# Side-chain changes in a minibinder against a RusA family endodeoxyribonuclease

The target is a RusA family crossover junction endodeoxyribonuclease from Acetobacteraceae.

Target sequence: MTGLTITIPGAAVGKGRPRFGNGRTYTDRKTLNAEAWIRQCAVEQVGQPMLEGPLRVDMRIDVAVPASWSRRKRQSALDGTLRATGRPDVDNVSKAALDALNGIVWRDDAQVDELHIVRRYAEAPGICLTVMPA

Starting binder sequence: SREERRRAYAELRRAFAAEYPKTADSFFRHMRELFEKMKDEGDEEDEEEDRAAIESHVSALSAASGRPAEEIKRILSQ

Computed backbone of the complex, before any changes:
């Protein structure tokens, strides 16, 4: 296969800090909500392919250009001259996305042998994942 | 008015569905669920965490419709 593509609308949300209570750690609701939305997008768009073998994942994190920016600054952001740095950290976003797809796109994200992540300004905020054989 | 909000909501849905036809129904269902959850929360920390999901979804609607985020929140909060 050439690849599966999953589009997840909305500004990326990274994993939150674990919560503590009664001597235990718990996953925060921000992480749970983000993973649930990613899973819903995946199931609706690609089903449950449960891909086997080593996989490559390409992840694009799209950051909306702030509405307050000038037309010139917006163009610089969209053409890649102005880079999208800051939060949420790309590693936190990728962890949430890969965890969310366990049991849906693949059995275990340990199958992911190669992960390429880029963060950029775009016209609409979201995450685009492409999954293909490594 | 209520009528104006219903029209604005329908316009948001159409704008989003034009960009994301496969996801539109689940997006608005998920959004509605998040708003309902926030109404019943008494814990400030939980409200803040659920707000992140709402803000993320609102950002997608803002991009699709061209409307500011605060206007979208007003339209969605009925």
């Amino acid at each position: 296969m050439t690849g599966l593509t999953i589009t997840i609308p909305g500004a990326a949300v990274g994993k939150g800090r674990p919560r503590f209570g009664n001597g235990r750690t718990y996953t925060d609701r921000k992480t749970l909500n983000a993973e649930a939305w990613i899973r819903q997008c995946a199931v609706e768009q690609v089903g449950q392919p449960m891909l086997e073998g080593p996989l490559r994942v390409d992840m694009r994190i799209d950051v909306a250009v702030p509405a307050s920016w000038s037309r010139r600054k917006r163009q610089s952001a969209l053409d890649g001259t102005l880079r999208a740095t800051g939060r949420p950290d790309v590693d936190n976003v990728s962890k949430a996305a890969l965890d969310a797809l366990n049991g849906i796109v693949w059995r275990d994200d340990a199958q992911v042998d190669e992960l390429h992540i880029v963060r950029r300004y775009a016209e609409a905020p979201g995450i685009c994942l492409t999954v293909m054989p490594a | 008015s209520r009528e104006e909000r219903r029209r604005a909501y329908a316009e948001l849905r159409r704008a989003f569905a034009a960009e994301y036809p496969k996801t539109a129904d689940s997006f608005f269902r998920h959004m509605r669920e998040l708003f309902e959850k926030m109404k019943d929360e008494g814990d400030e920390e939980d409200e803040e965490e659920d707000r992140a999901a709402i803000e993320s979804h609102v950002s997608a609607l803002s991009a699709a419709s061209g409307r500011p985020a605060e206007e979208i929140k007003r339209i969605l909060s009925q």

Every structure and binding outcome described here is computed rather than measured.

## 1. Positions 46 and 56

Changing the binder's D to Y at position 46 and S to V at position 56 gives a large predicted loss against the starting baseline. In helix 3, Y46 still lies against target R29 but lacks the aspartate's salt bridges to target R19 and R29. V56 touches target G10 and V13, giving up the hydrogen bonds to the target A11 backbone. Either polar loss could be responsible.

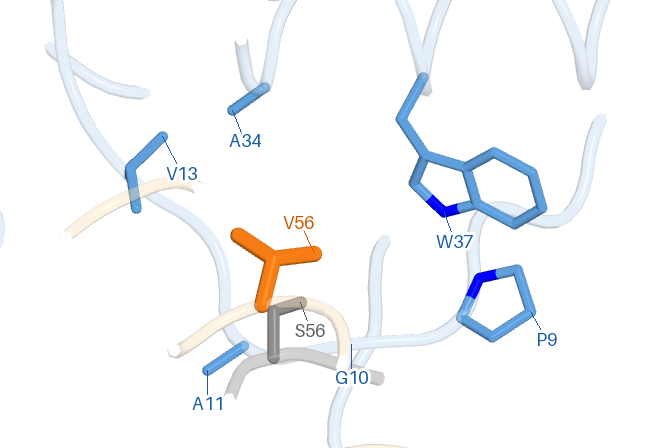
S to V at position 56 near target G10, A11 and V13, with the old side chain gray, the new one orange and target residues blue. The close-ups each come from a single predicted structure, whose polar contacts are dashed; the discussion ignores those that don't recur across predictions.

## 2. Positions 19 and 49

With E to R at position 19 and E to A at position 49, the variant scores above the baseline. Binder R19 in helix 1 reaches target A124, whereas the glutamate has no stable partner. A49 stays against target R29 and K30, shedding a salt bridge to target R19, a backbone hydrogen bond and a like-charge approach to target D28. The new contact or relief of repulsion may explain the gain. Both changes are carried forward.

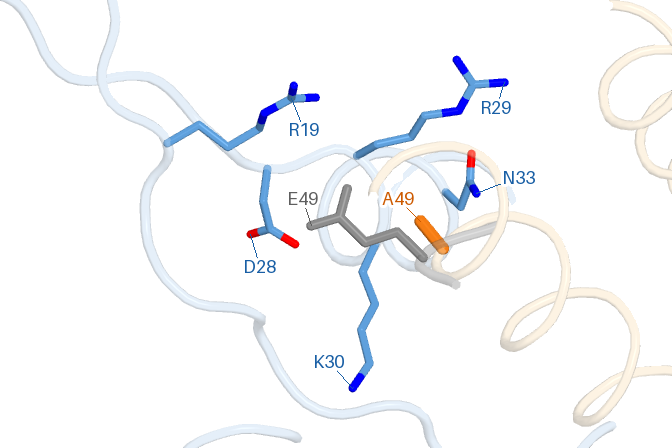
E to A at position 49, with target R19, D28, R29 and K30.

## 3. Positions 23 and 30

Together, T to Q at position 23 and H to F at position 30 are predicted to boost binding. In helix 2, Q23 keeps the contact with target Q45, adds P9 and hydrogen-bonds to the T7 backbone. F30 extends the histidine's contact with target W37 to A36. Longer polar reach and a more hydrophobic ring are both plausible contributors, and both enter the baseline.

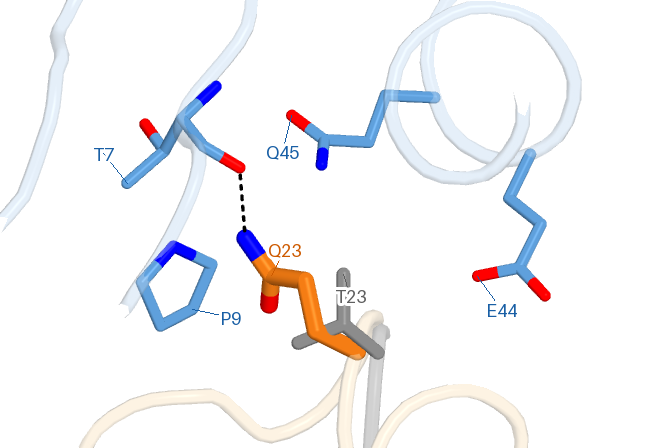
T to Q at position 23, with target T7, P9 and Q45.

## 4. Position 53

The variant with A to M at position 53 outperforms the baseline in silico. Alanine at this helix 3 site meets only target N33, while methionine also reaches V13 and A34. The long, flexible side chain probably fills unused space, outweighing a lost salt bridge between binder E41 and target R29. M53 is retained.

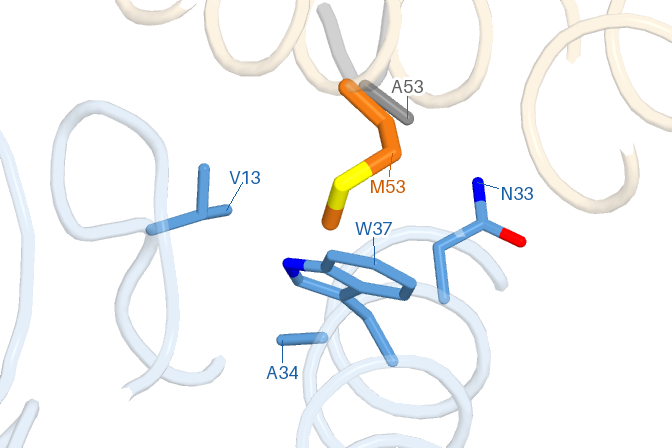
A to M at position 53, with target V13, N33 and A34.

## 5. Position 45

Changing E to Q at position 45 leaves predicted binding essentially unchanged. Glutamine rests against target R19 as glutamate does, without the salt bridge. Binder D43 and D46 also pair with that arginine, which may make this charge redundant. The baseline keeps E45.

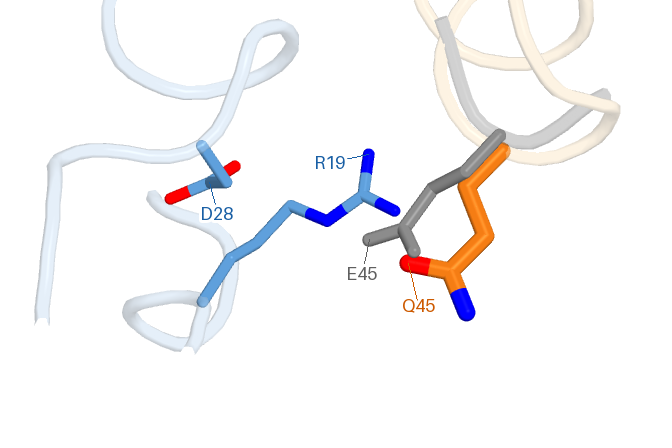
E to Q at position 45, beside target R19 and D28.

## 6. Position 59

S to F at position 59 is predicted to diminish binding sharply. The serine's hydrogen bond to the target A11 backbone gives way to a ring that only grazes target P125. Binder S56 also loses its main-chain bond to target A11, and M53 leaves target V13. Bulk here appears to unseat this stretch of helix 3, and S59 stays.

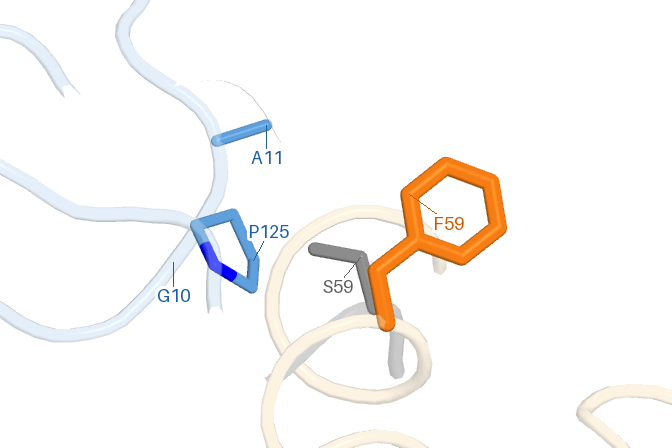
S to F at position 59, with target G10, A11 and P125.

## 7. Positions 46 and 52

A variant combining D to E at position 46 with A to W at position 52 scores below the baseline. E46 keeps the salt bridge to target R29 but not to target R19. W52 covers target A11, V13 and K30, where alanine just brushes V13, yet binder M53 loses target V13 and A34. The indole may displace the methionine, although the altered charge pairing could also matter. Neither change is kept.

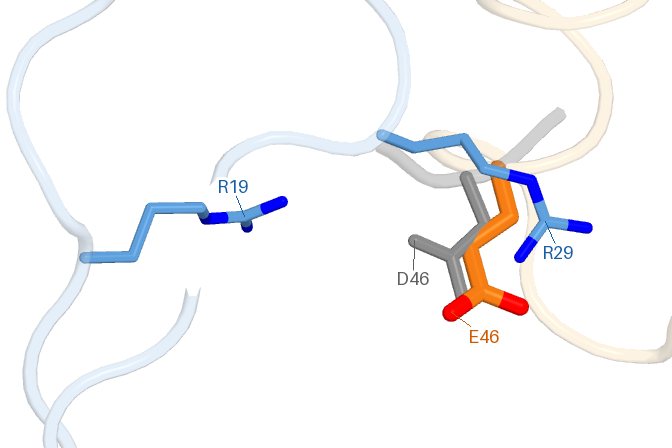
D to E at position 46, beside target R19 and R29.

## 8. Position 43

With D to I at position 43, the design scores about level with the baseline. This loop residue trades its salt bridge to target R19 for a marginal contact. Binder E41 regains its pairing with target R29, while S56 loses its main-chain bond to target A11. The D43 bridge seems dispensable, but the baseline stands.

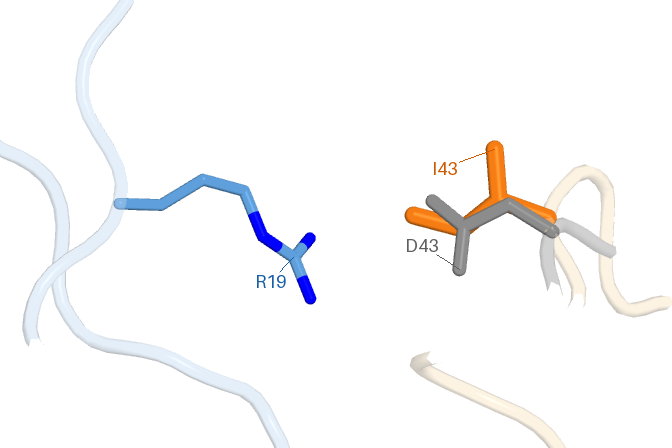
D to I at position 43, next to target R19.

## 9. Positions 30 and 49

F to L at position 30 and A to V at position 49 bring a large predicted loss. L30 holds target W37 but no longer reaches A36. V49 has the same partners as alanine, but binder D43 and D46 lose their bridges to target R19, and D50 its hydrogen bond to target N33. Reduced ring packing or a helix shifted by the branched valine could be the cause. Both are discarded.

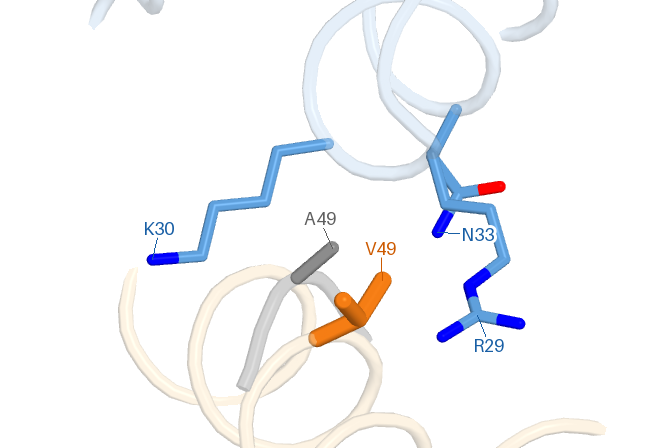
A to V at position 49, with target R29, K30 and N33.

## 10. Positions 43 and 45

The variant carrying D to H at position 43 and E to K at position 45 underperforms in silico. Both original carboxylates pair with target R19, and neither replacement finds a lasting contact. Binder M53 also loses target A34. Removing both acids while adding a cation plausibly suits this basic patch poorly, and the baseline is unchanged.

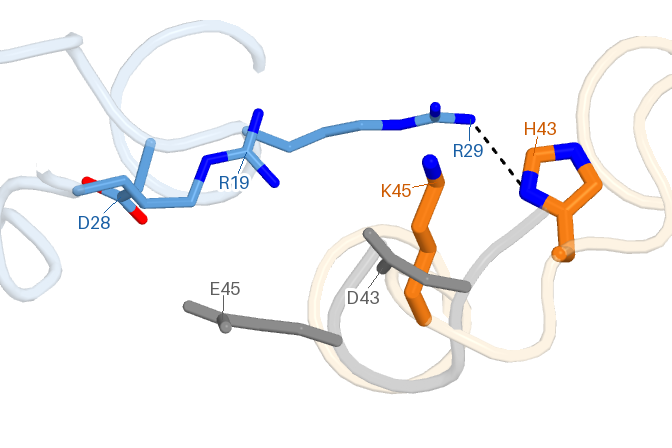
D to H at position 43 and E to K at position 45, with target R19, D28 and R29.

## 11. Positions 30 and 59

After F to W at position 30 and S to I at position 59, the design scores far below the baseline. W30 preserves the contacts with target A36 and W37. I59 leans on target P125 instead of bonding to the A11 backbone, and binder S56 and M53 lose the same contacts as in variant 6. That resemblance implicates position 59 without clearing the tryptophan. Neither change is adopted.

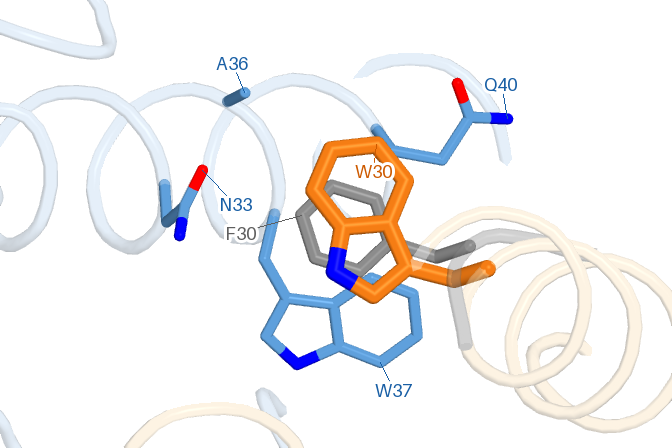
F to W at position 30, with target A36, W37 and Q40.

## 12. Positions 19 and 43

R to N at position 19 with D to R at position 43 yields no clear predicted gain or loss. Binder N19 gives up target A124, and R43 lies against target R19, replacing a salt bridge with like charges. The contacts do not explain this tolerance. The baseline stays as it is.

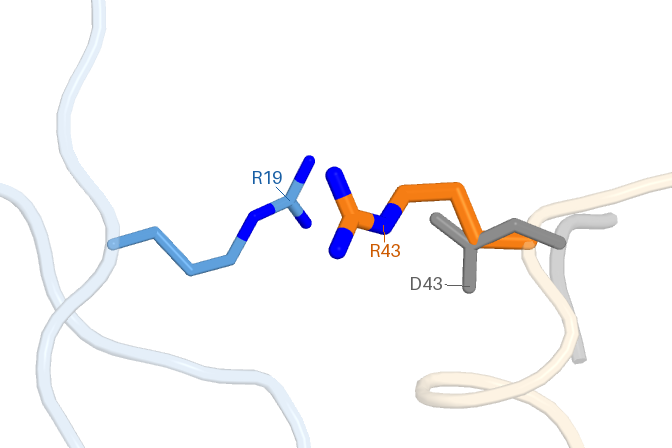
D to R at position 43, next to target R19.

## 13. Positions 46 and 50

Changing D to Q at position 46 and D to Y at position 50 is roughly neutral in silico. The aspartates' salt bridges disappear, but both new residues hydrogen-bond to target R29, and Y50 lies against target N33 rather than bonding to it. Binder K37 also leaves the like charge of target R29. These effects may offset one another, and the variant is not carried forward.

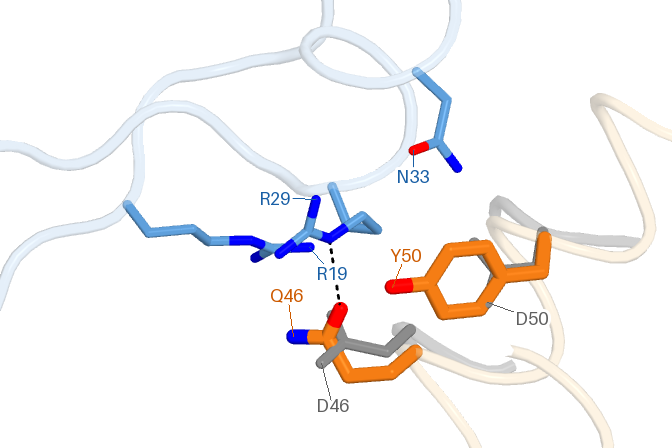
D to Q at position 46 and D to Y at position 50, with target R19, R29 and N33.

## 14. Position 20

Y to L at position 20 produces a predicted loss. From the loop after helix 1, tyrosine spans target strand residues T7 and P9, whereas leucine reaches only P9. Binder Q23 also loses its hydrogen bond to target T7, suggesting that the ring both covers the strand and helps position the glutamine. Y20 remains.

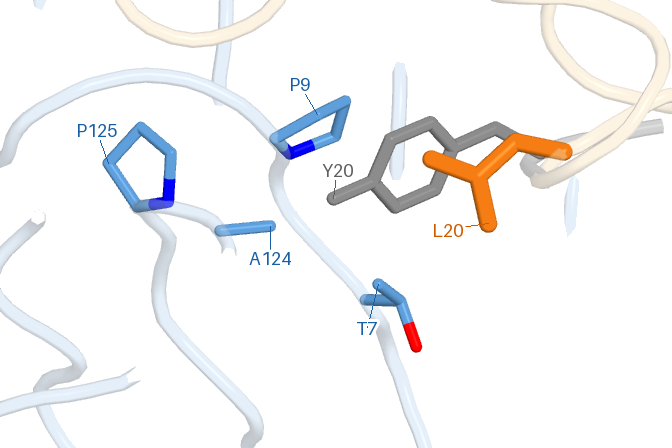
Y to L at position 20, with target T7 and P9.

## 15. Positions 49 and 53

A to E at position 49 and M to A at position 53, both starting residues, are together predicted to diminish binding. E49 recovers its bridge to target R19 along with its proximity to target D28, and A53 loses target V13 and A34. The result agrees with variant 4 on the value of methionine but does not isolate position 49. The baseline keeps A49 and M53.

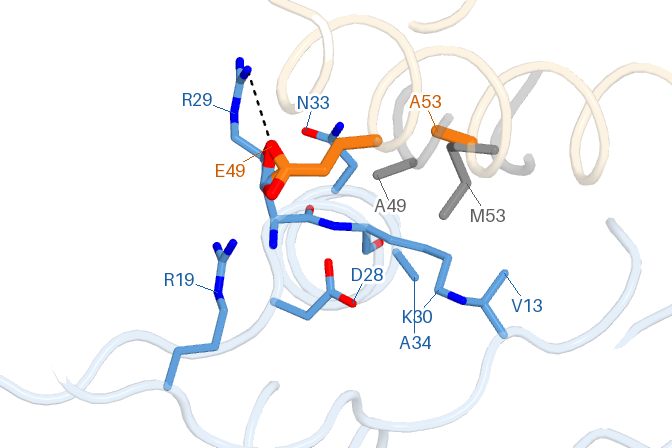
A to E at position 49 and M to A at position 53, with target V13, R19, D28 and A34.

## 16. Positions 56 and 59

With S to L at position 56 and S to I at position 59, the variant underperforms the baseline in silico. Hydrogen bonds to the target A11 backbone are replaced by glancing contacts, while binder M53 loses target V13 and A60 loses target P9. Aliphatic side chains cannot satisfy exposed peptide groups and probably hold the helix away. Both serines stay.

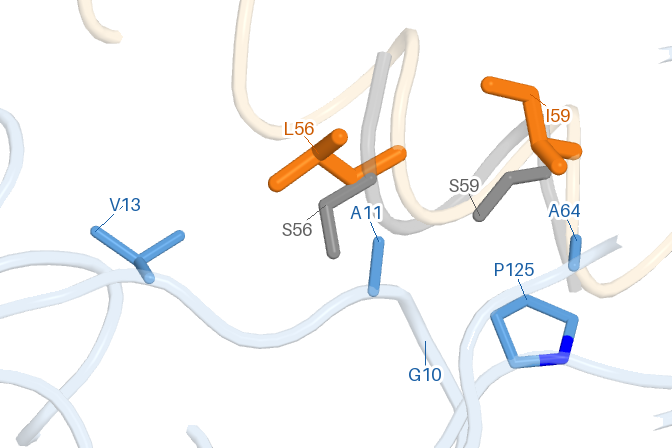
S to L at position 56 and S to I at position 59, with target G10, A11, V13 and P125.

## 17. Positions 46 and 57

D to W at position 46 and H to Y at position 57 give a steep predicted loss. Y57 meets target W37 as histidine does. W46 touches target R29 without the aspartate's salt bridges, binder D43 parts from target R19, and S56 loses its main-chain bond to target A11. Leaving the arginines without these polar partners is a likely cost, though Y57 may contribute. Neither change is retained.

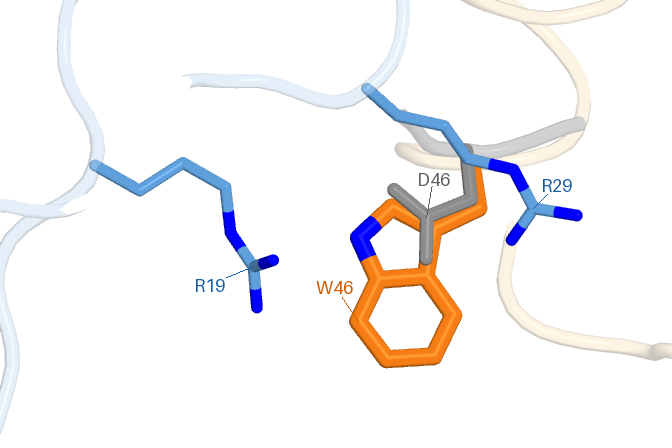
D to W at position 46, beside target R19 and R29.

## Final design and target preferences

The best design is variant 4, which scores far above the start. It carries E to R at position 19, T to Q at position 23, H to F at position 30, E to A at position 49 and A to M at position 53, and its interface is predicted with confidence.

Final binder sequence: SREERRRAYAELRRAFAARYPKQADSFFRFMRELFEKMKDEGDEEDEEADRAMIESHVSALSAASGRPAEEIKRILSQ

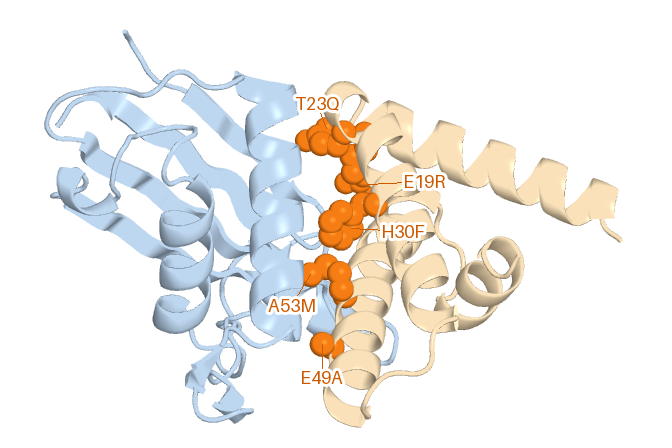
The final complex, with the target pale blue, the binder pale orange and side chains that differ from the start as orange spheres.

The predictions favor small hydrogen-bonding residues, binder S56 and S59, against the target A11 backbone, beside a flexible hydrophobic M53 reaching target V13 and A34. Along the target's T7 and P9 strand, they favor an aromatic Y20 and a long polar Q23. Binder F27, F30 and H57 surround target W37, and alanine suits position 49, although the changes at positions 23, 30 and 49 are never tested alone.

Facing target R19 and R29, the predictions favor an acidic or hydrogen-bonding cluster at binder positions 43, 45, 46 and 50. The charge at either 43 or 45 can be spared, as apparently can the binder's own R19. The changes to avoid, several seen only in pairs, are bulky hydrophobic residues at 56 or 59, large aromatics at 46 or 52, leucine at 20, leucine at 30 with valine at 49, and histidine at 43 with lysine at 45.